# A minibinder on the helical surface of Mini-ribonuclease 3

The binder covered a largely helical surface of Mini-ribonuclease 3 from Eubacteriales, where an exposed tyrosine and its nonpolar neighbours lay between positively charged side chains. The structures were all predicted, and every effect on binding was judged from a model's assessment of the interface, without any measurement.

Target sequence: MTETEISSLSVLSLAHIGDGVYELLVRTHLVSSGISRVDRLHKESIAIVNASAQAKAAYAIMDKLSEHELAVYKRGRNARVNSVPKNTNPACYHAATGLETLFGWLWLREETDRVKQLFTIILETL

Starting binder, 64 residues: SLEDKREALRLFEKAKREVKQYEFEDVEEIAAYMEFKRENLPKKEQAYFLALMKKYIAELKAAQ

Backbone model:
């Protein structure tokens, strides 16, 4: 996608892409780590992709972000939402949305090396 | 020890500057960030950081 096309996307669209990207990174990591049982893969995946875990991941990388990356993260974090899912801490939900917006934005820009670099930092904090 | 408290205070003050730098807007976001920072401290520094954190969060809530 062009820079102009990406810049016109809503936070919800960017976060939607980032949700998929982040899930893929987590599942790839878990399989690569040697977990072979599907029930364990599912349980371990949920433990990493939930809003609380994603919020912590976001906090872990904030000081590693460029000005533009931080602005994209903040745009996602600060976006108005219709509702926060039941039983989800609103602060964590907002931080998780910021993280997904950033990852979606980087992915659509084809900045795959940067995505992997940030994910590596996140893995070090788990 | 006194050195553990000094380090916890230094890290707490750093975290407060980060809250401003990253433009967190509500007390719940600030509290979540501060808890993340506390969890990642050596155990010996966590108790004093927690005390500072609780006072700060209470002050923020009172100012709302």

The binder met this surface with the end of its first helix, a loop and its second helix. Phe24, Ala32, Tyr33 and Phe36 gathered around the target's Tyr59, while Glu23 and Glu39 paired with the target's Lys74 and Lys56. Each mutant was built on and compared with the working design, meaning the best one up to that point.

## The loop and the start of the second helix

The first mutant changed the binder's Glu23 to Tyr. This loop glutamate had formed a salt bridge with the target's Lys74, and its backbone had hydrogen-bonded to the target's Arg77. The modelled interface deteriorated sharply, and the change was dropped. The binder could no longer be placed with confidence, so there were no new contacts to read. Tyrosine lacks the charge for a salt bridge, and its ring may also have fitted poorly.

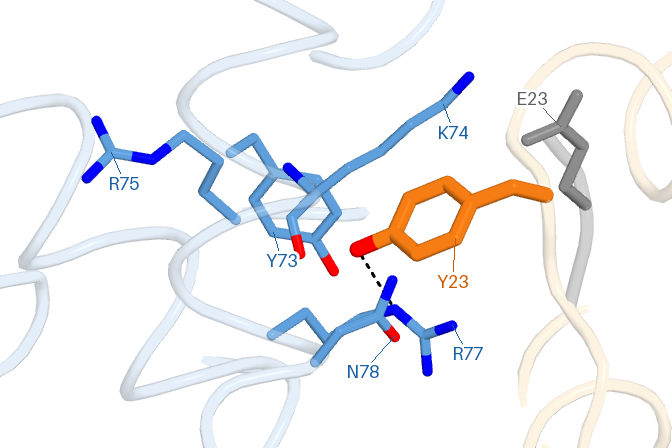
Glu23 to Tyr, with the old side chain in gray, the new one in orange and target residues, including Lys74 and Arg77, in blue. In every panel, a dashed line is a polar contact in that particular model; a bond that most other predictions lack is treated as absent in the text.

In the second helix, Glu29, which had rested against the target's Ala91, was changed to Tyr. Predicted affinity fell steeply, and the glutamate stayed. No dependable binding arrangement emerged. The ring may have been too bulky, or the negative charge may have mattered more than that modest contact implied.

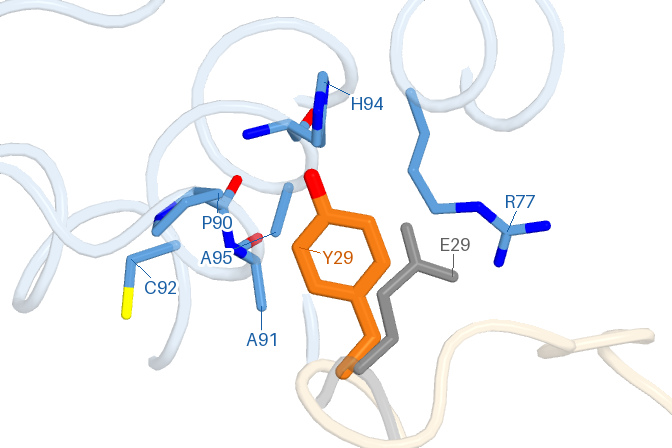
Glu29 to Tyr, laid onto the earlier design's pose, near the target's Arg77, Ala91 and His94.

Another mutant at the same contact with Ala91 changed Glu29 to Arg. It was predicted to bind far more weakly and was set aside. Its position on the target was uncertain, but a long, positive side chain plausibly suited the neighbourhood of the target's Arg77 badly.

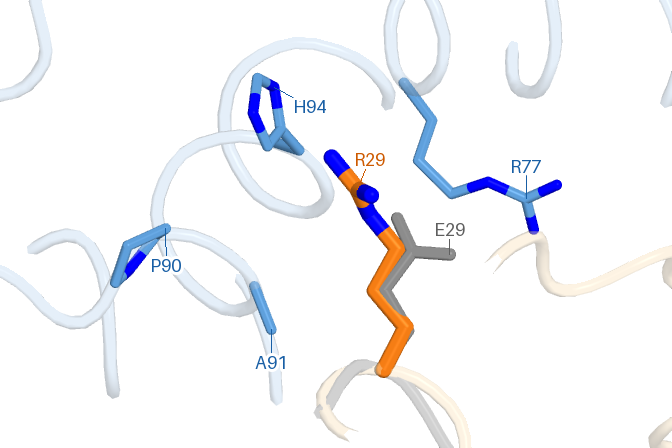
Glu29 to Arg, beside the target's Arg77, Pro90, Ala91 and His94.

Back in the loop, Glu23 to Ala trimmed the partner of the target's Lys74 to a methyl group. The modelled interface deteriorated, though less than with tyrosine, and the starting sequence remained the working design. Again the placement was unreliable. Alanine adds no bulk, so the lost carboxylate was the likelier cause.

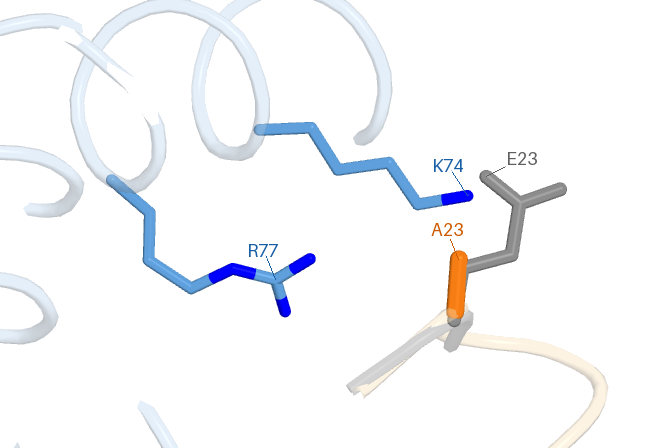
Glu23 to Ala, with the target's Lys74 and Arg77.

Tyr22 to Glu and Phe24 to Gln came together. Tyr22, at the end of the first helix, had lain against the target's Met62 and Leu70, with a backbone hydrogen bond to Arg77. Phe24, in the loop, had touched the target's Tyr59, Met62 and Arg77. The pair was predicted to destabilize the complex severely and was discarded. The model found no convincing fit, probably because polar side chains cover a greasy patch poorly, although the share of each change was unknown.

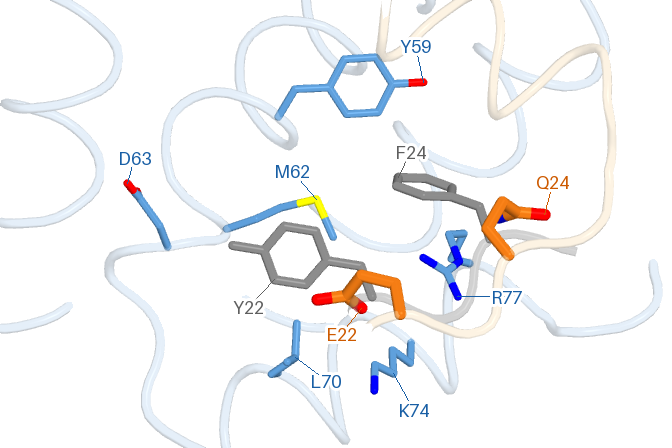
Tyr22 to Glu and Phe24 to Gln, laid onto the earlier design's pose, facing the target's Tyr59, Met62, Leu70 and Arg77.

## Around the target's Tyr59

The binder's Ala32, in the second helix, had touched only the target's Tyr59 and was changed to Leu. Predicted affinity rose, and this mutant became the working design. Leucine kept the Tyr59 contact and also reached the target's Ala91 and Cys92, while the binder's Phe24 lost its contact with Arg77. The larger side chain probably filled nonpolar space that alanine had left open, and leucine is also comfortable in a helix.

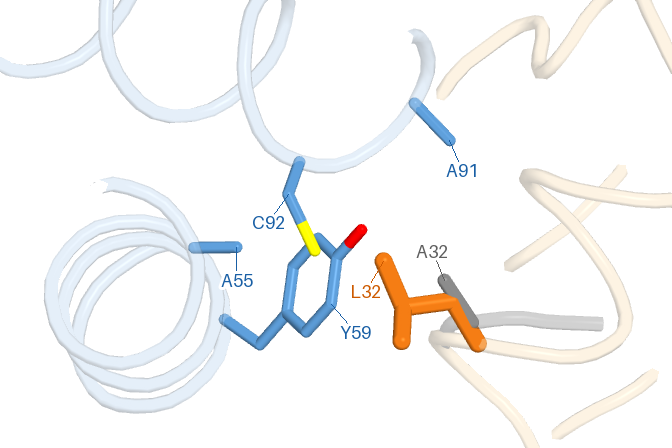
Ala32 to Leu, among the target's Ala55, Tyr59, Ala91 and Cys92.

The next mutant combined Glu23 to Arg, at the salt bridge with Lys74, with Phe36 to Tyr. Phe36, in the second helix, had lain across the target's Lys56, Tyr59 and Ala60. The modelled interface deteriorated greatly, and neither change was kept. No trustworthy pose was found. Repulsion between arginine and the target's Lys74 and Arg77 was a reasonable suspect, and the result said little about Tyr36 itself.

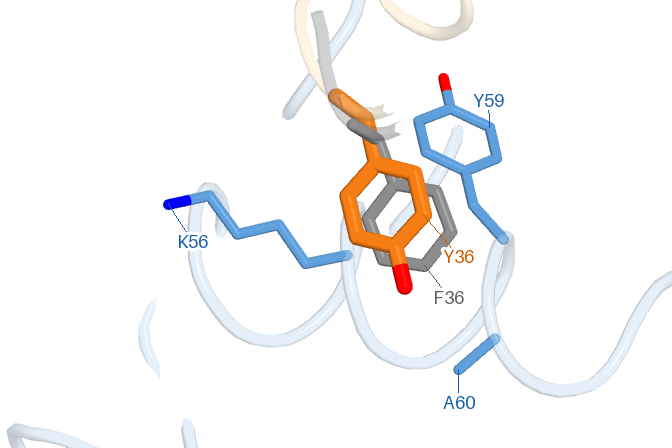
Phe36 to Tyr, with the target's Lys56, Tyr59 and Ala60.

Glu23 to Gln was paired with Glu28 to Met, exchanging both the partner of Lys74 and a second-helix residue that had only grazed the target's Ala91. Much weaker binding was predicted, so the working design stood. The binder's location was in doubt. Glutamine has nearly the shape of glutamate without its charge, which again pointed to the salt bridge, though Met28 could have contributed.

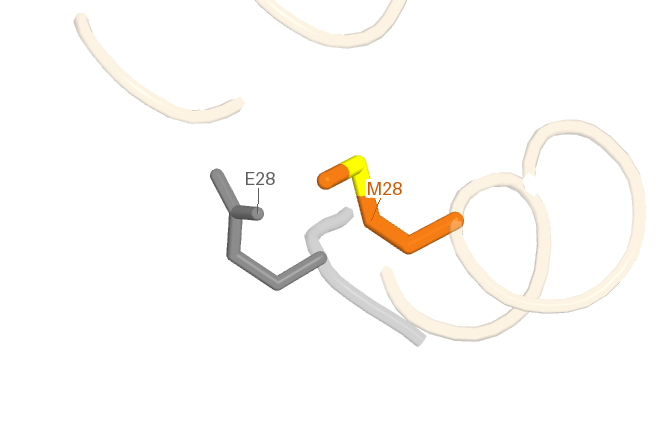
Glu28 to Met, laid onto the earlier design's pose, with no target residue near enough to be drawn.

Tyr33 to Ala and Phe36 to Tyr altered neighbouring turns of the second helix. Both old rings had touched the target's Tyr59, and Phe36 had also met Lys56 and Ala60. Predicted affinity fell a long way, and the mutant was dropped. It had no well-defined placement. Removing the ring at 33 may have uncovered part of Tyr59, but that change was not tested alone.

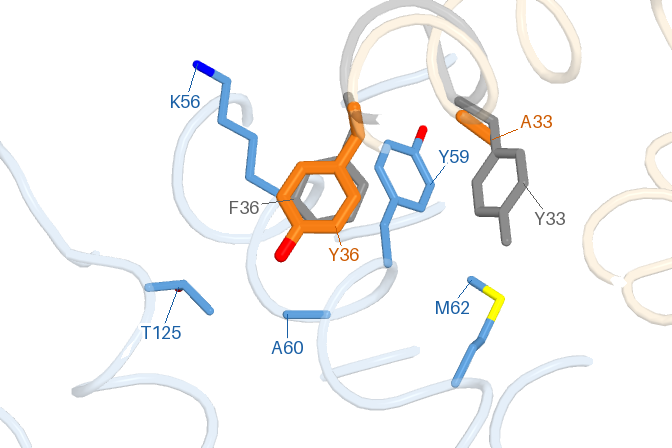
Tyr33 to Ala and Phe36 to Tyr, near the target's Lys56, Tyr59, Ala60 and Met62.

Leu32 to Ile came with Glu39 to Gln. The leucine had spanned the target's Tyr59, Ala91 and Cys92, and the glutamate, farther along the helix, had formed a salt bridge with Lys56. This mutant was predicted to bind more weakly and was not kept. Ile32 held only Tyr59, and Gln39 merely brushed Lys56, though the binder's Glu28 gained a hydrogen bond to the target's Asn89. Isoleucine branches closer to the backbone and glutamine is neutral, so poorer reach, lost charge or both could explain the decline.

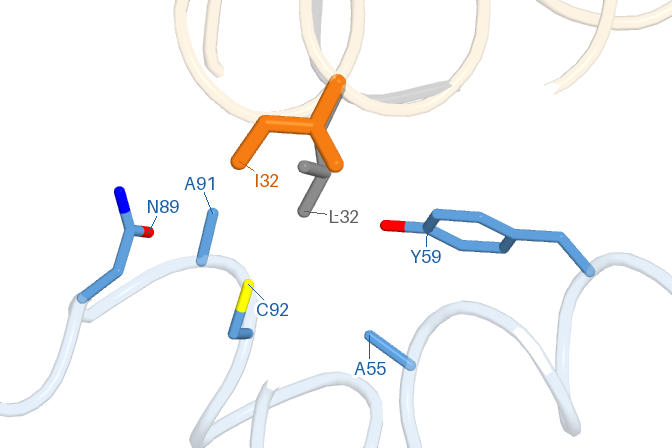
Leu32 to Ile, with the target's Tyr59, Asn89, Ala91 and Cys92.

The rings that had packed against the target's Tyr59 were changed again, with Tyr33 to His and Phe36 to Tyr. The complex was predicted to be strongly destabilized, and both changes were left behind. The model could not settle the binder on the target. Histidine, smaller and more polar than tyrosine, may have covered the surface less well, but its effect could not be separated from that of Tyr36.

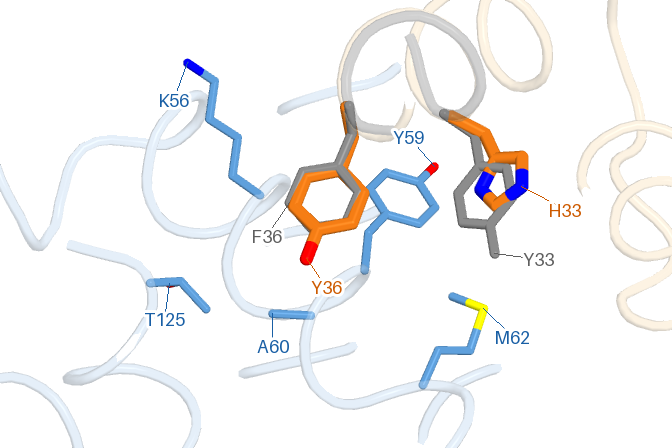
Tyr33 to His and Phe36 to Tyr, beside the target's Lys56, Tyr59, Ala60 and Met62.

## The second helix near Ala91

Glu29 to Arg and Tyr33 to Asn replaced residues that had touched the target's Ala91 and Tyr59, respectively. The modelled interface deteriorated badly, leaving the working design as it was. No credible pose resulted. Arg29 alone had already caused a large predicted loss, so little could be concluded about asparagine.

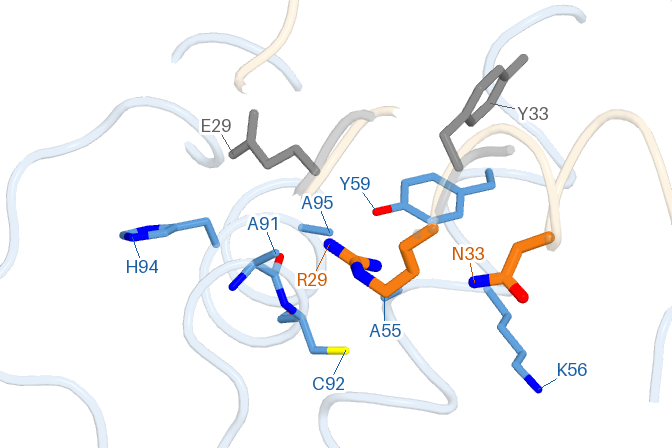
Glu29 to Arg and Tyr33 to Asn, laid onto the earlier design's pose, near the target's Tyr59, Ala91 and His94.

Glu29 to Asp shortened the side chain lying against Ala91. It came with Ala47 to Pro, in the third helix, where the alanine had made no lasting contact with the target. This mutant was predicted to bind more tightly and became the working design, carrying Leu32, Asp29 and Pro47. Asp29 still touched Ala91, and added a salt bridge with the target's Arg80 and a hydrogen bond to His94. The binder's Asp26 also paired with Arg80, and Tyr33 reached the target's Met62.

The shorter acid probably placed its charge better among these polar partners, which would also fit the poor showing of tyrosine and arginine here. Pro47 made no steady contact, but an indirect effect through the binder's fold could not be excluded.

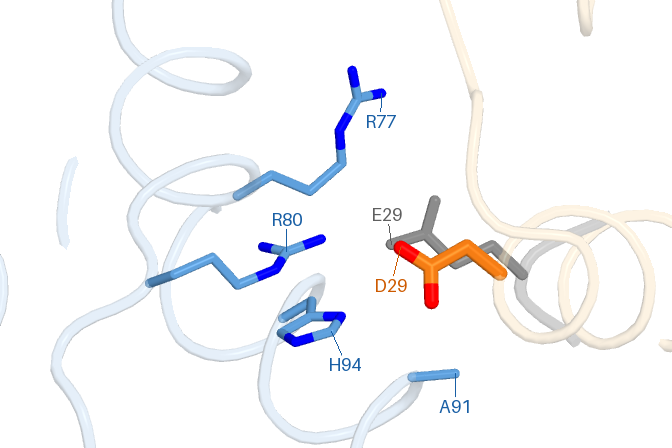
Glu29 to Asp, with the target's Arg77, Arg80, Ala91 and His94.

## The loop and the aromatic side chains

Arg6 to Lys, at a first-helix position without stable target contact, was combined with Glu23 to Asp. By this stage Glu23 retained its salt bridge with Lys74 but not its backbone hydrogen bond to Arg77. Predicted affinity was essentially unchanged, and neither change was adopted. Asp23 made both interactions, while Lys6 stayed out of the interface. Keeping the charge at 23 apparently mattered more than the length of the side chain.

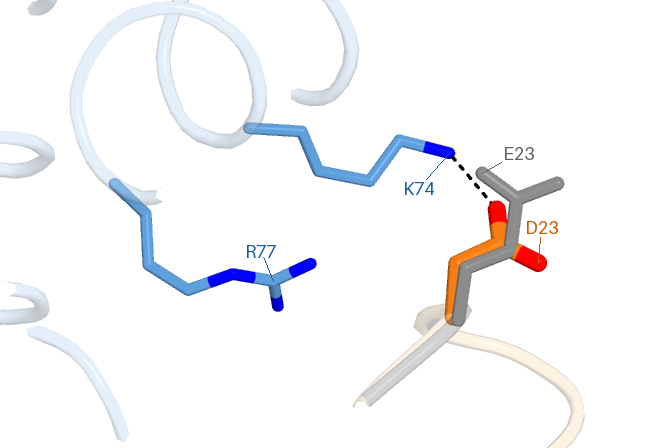
Glu23 to Asp, next to the target's Lys74 and Arg77.

Tyr22 to Leu and Glu23 to Leu replaced the ring over the target's Met62 and Leu70 and the acid paired with Lys74. Predicted affinity dropped heavily, and the mutant was discarded. Its docking was too uncertain to interpret. Every loss of negative charge at 23 had accompanied a predicted decline, so whether leucine could serve at 22 remained open.

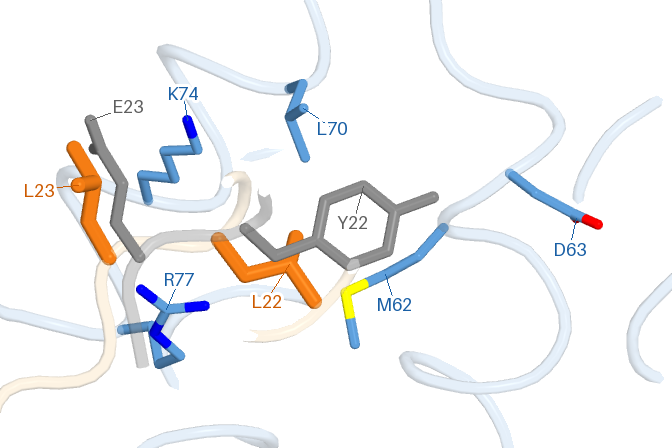
Tyr22 to Leu and Glu23 to Leu, near the target's Met62, Leu70, Lys74 and Arg77.

Leu32 to Phe and Phe36 to Leu swapped two side chains. Leu32 had touched the target's Tyr59, Ala91 and Cys92, and Phe36 its Lys56, Tyr59 and Ala60. The swap was predicted to destabilize the complex considerably and was not kept. Phe32 retained the leucine's partners, but Leu36 missed Ala60, and the binder's Glu39 lost its salt bridge with Lys56. A ring at 32 may have been too large, or leucine at 36 too small, shifting the helix. The contacts alone did not account for so large a loss.

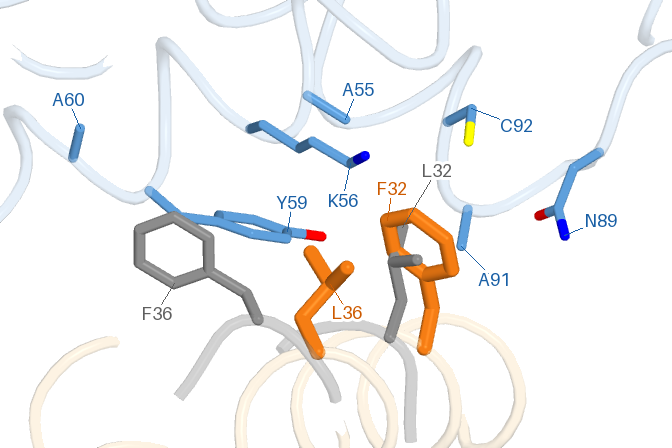
Leu32 to Phe and Phe36 to Leu, among the target's Lys56, Tyr59, Ala60, Ala91 and Cys92.

Glu23 to Asp, at the salt bridge with Lys74, was then combined with Phe36 to Tyr, at the contact with Lys56, Tyr59 and Ala60. The modelled interface improved, and both changes entered the working design. Asp23 kept the salt bridge and restored the backbone hydrogen bond to Arg77. Tyr36 lay against Lys56 and Tyr59 but no longer touched Ala60, and its hydroxyl had no evident partner to explain the gain.

Asp23 had made little difference alongside Lys6, which hinted that Tyr36 helped, although it was never tested alone. The earlier predicted losses in Tyr36 mutants therefore probably came from the accompanying changes at 23 or 33.

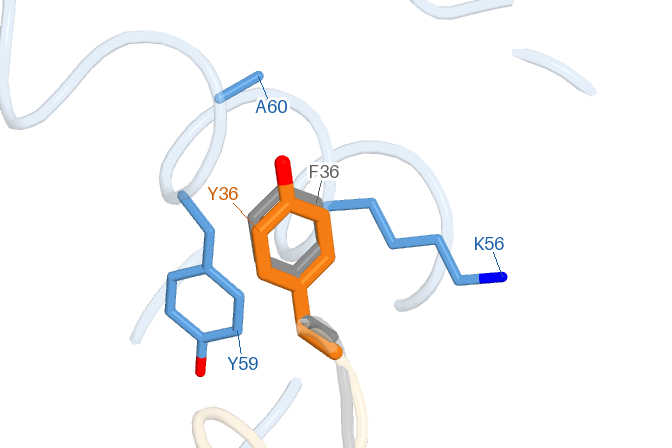
Phe36 to Tyr, against the target's Lys56, Tyr59 and Ala60.

## The whole interface

That mutant was the best design overall, with a confidently modelled interface and much tighter predicted binding than the start. It carried Glu23 to Asp, Glu29 to Asp, Ala32 to Leu, Phe36 to Tyr and Ala47 to Pro.

Final binder: SLEDKREALRLFEKAKREVKQYDFEDVEDIALYMEYKRENLPKKEQPYFLALMKKYIAELKAAQ

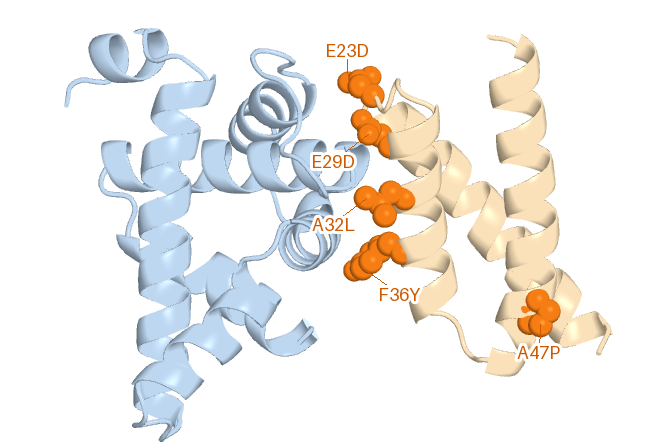
The final complex, with the target in pale blue, the binder in pale orange and the side chains that differ from the start as orange spheres.

The predictions favored a nonpolar centre over the target's Tyr59 and Met62. Leucine at binder position 32, which bridged Tyr59 to Ala91 and Cys92, was the only gain traced to a single change. Around it, the favored designs kept aromatic rings in Tyr22, Phe24, Tyr33 and position 36, where the best had tyrosine, though these were only ever changed in pairs with another residue.

At the rim, the predictions favored acids facing the target's positive charges: Asp or Glu at 23 for Lys74, Asp29 for Arg80 and His94, and Glu39 for Lys56, with Asp26 also meeting Arg80. They argued against neutral or positive side chains at 23 and against long or bulky replacements such as Arg and Tyr at 29. Less certainly, they disfavored isoleucine or phenylalanine at 32 and small or polar substitutes for the central rings.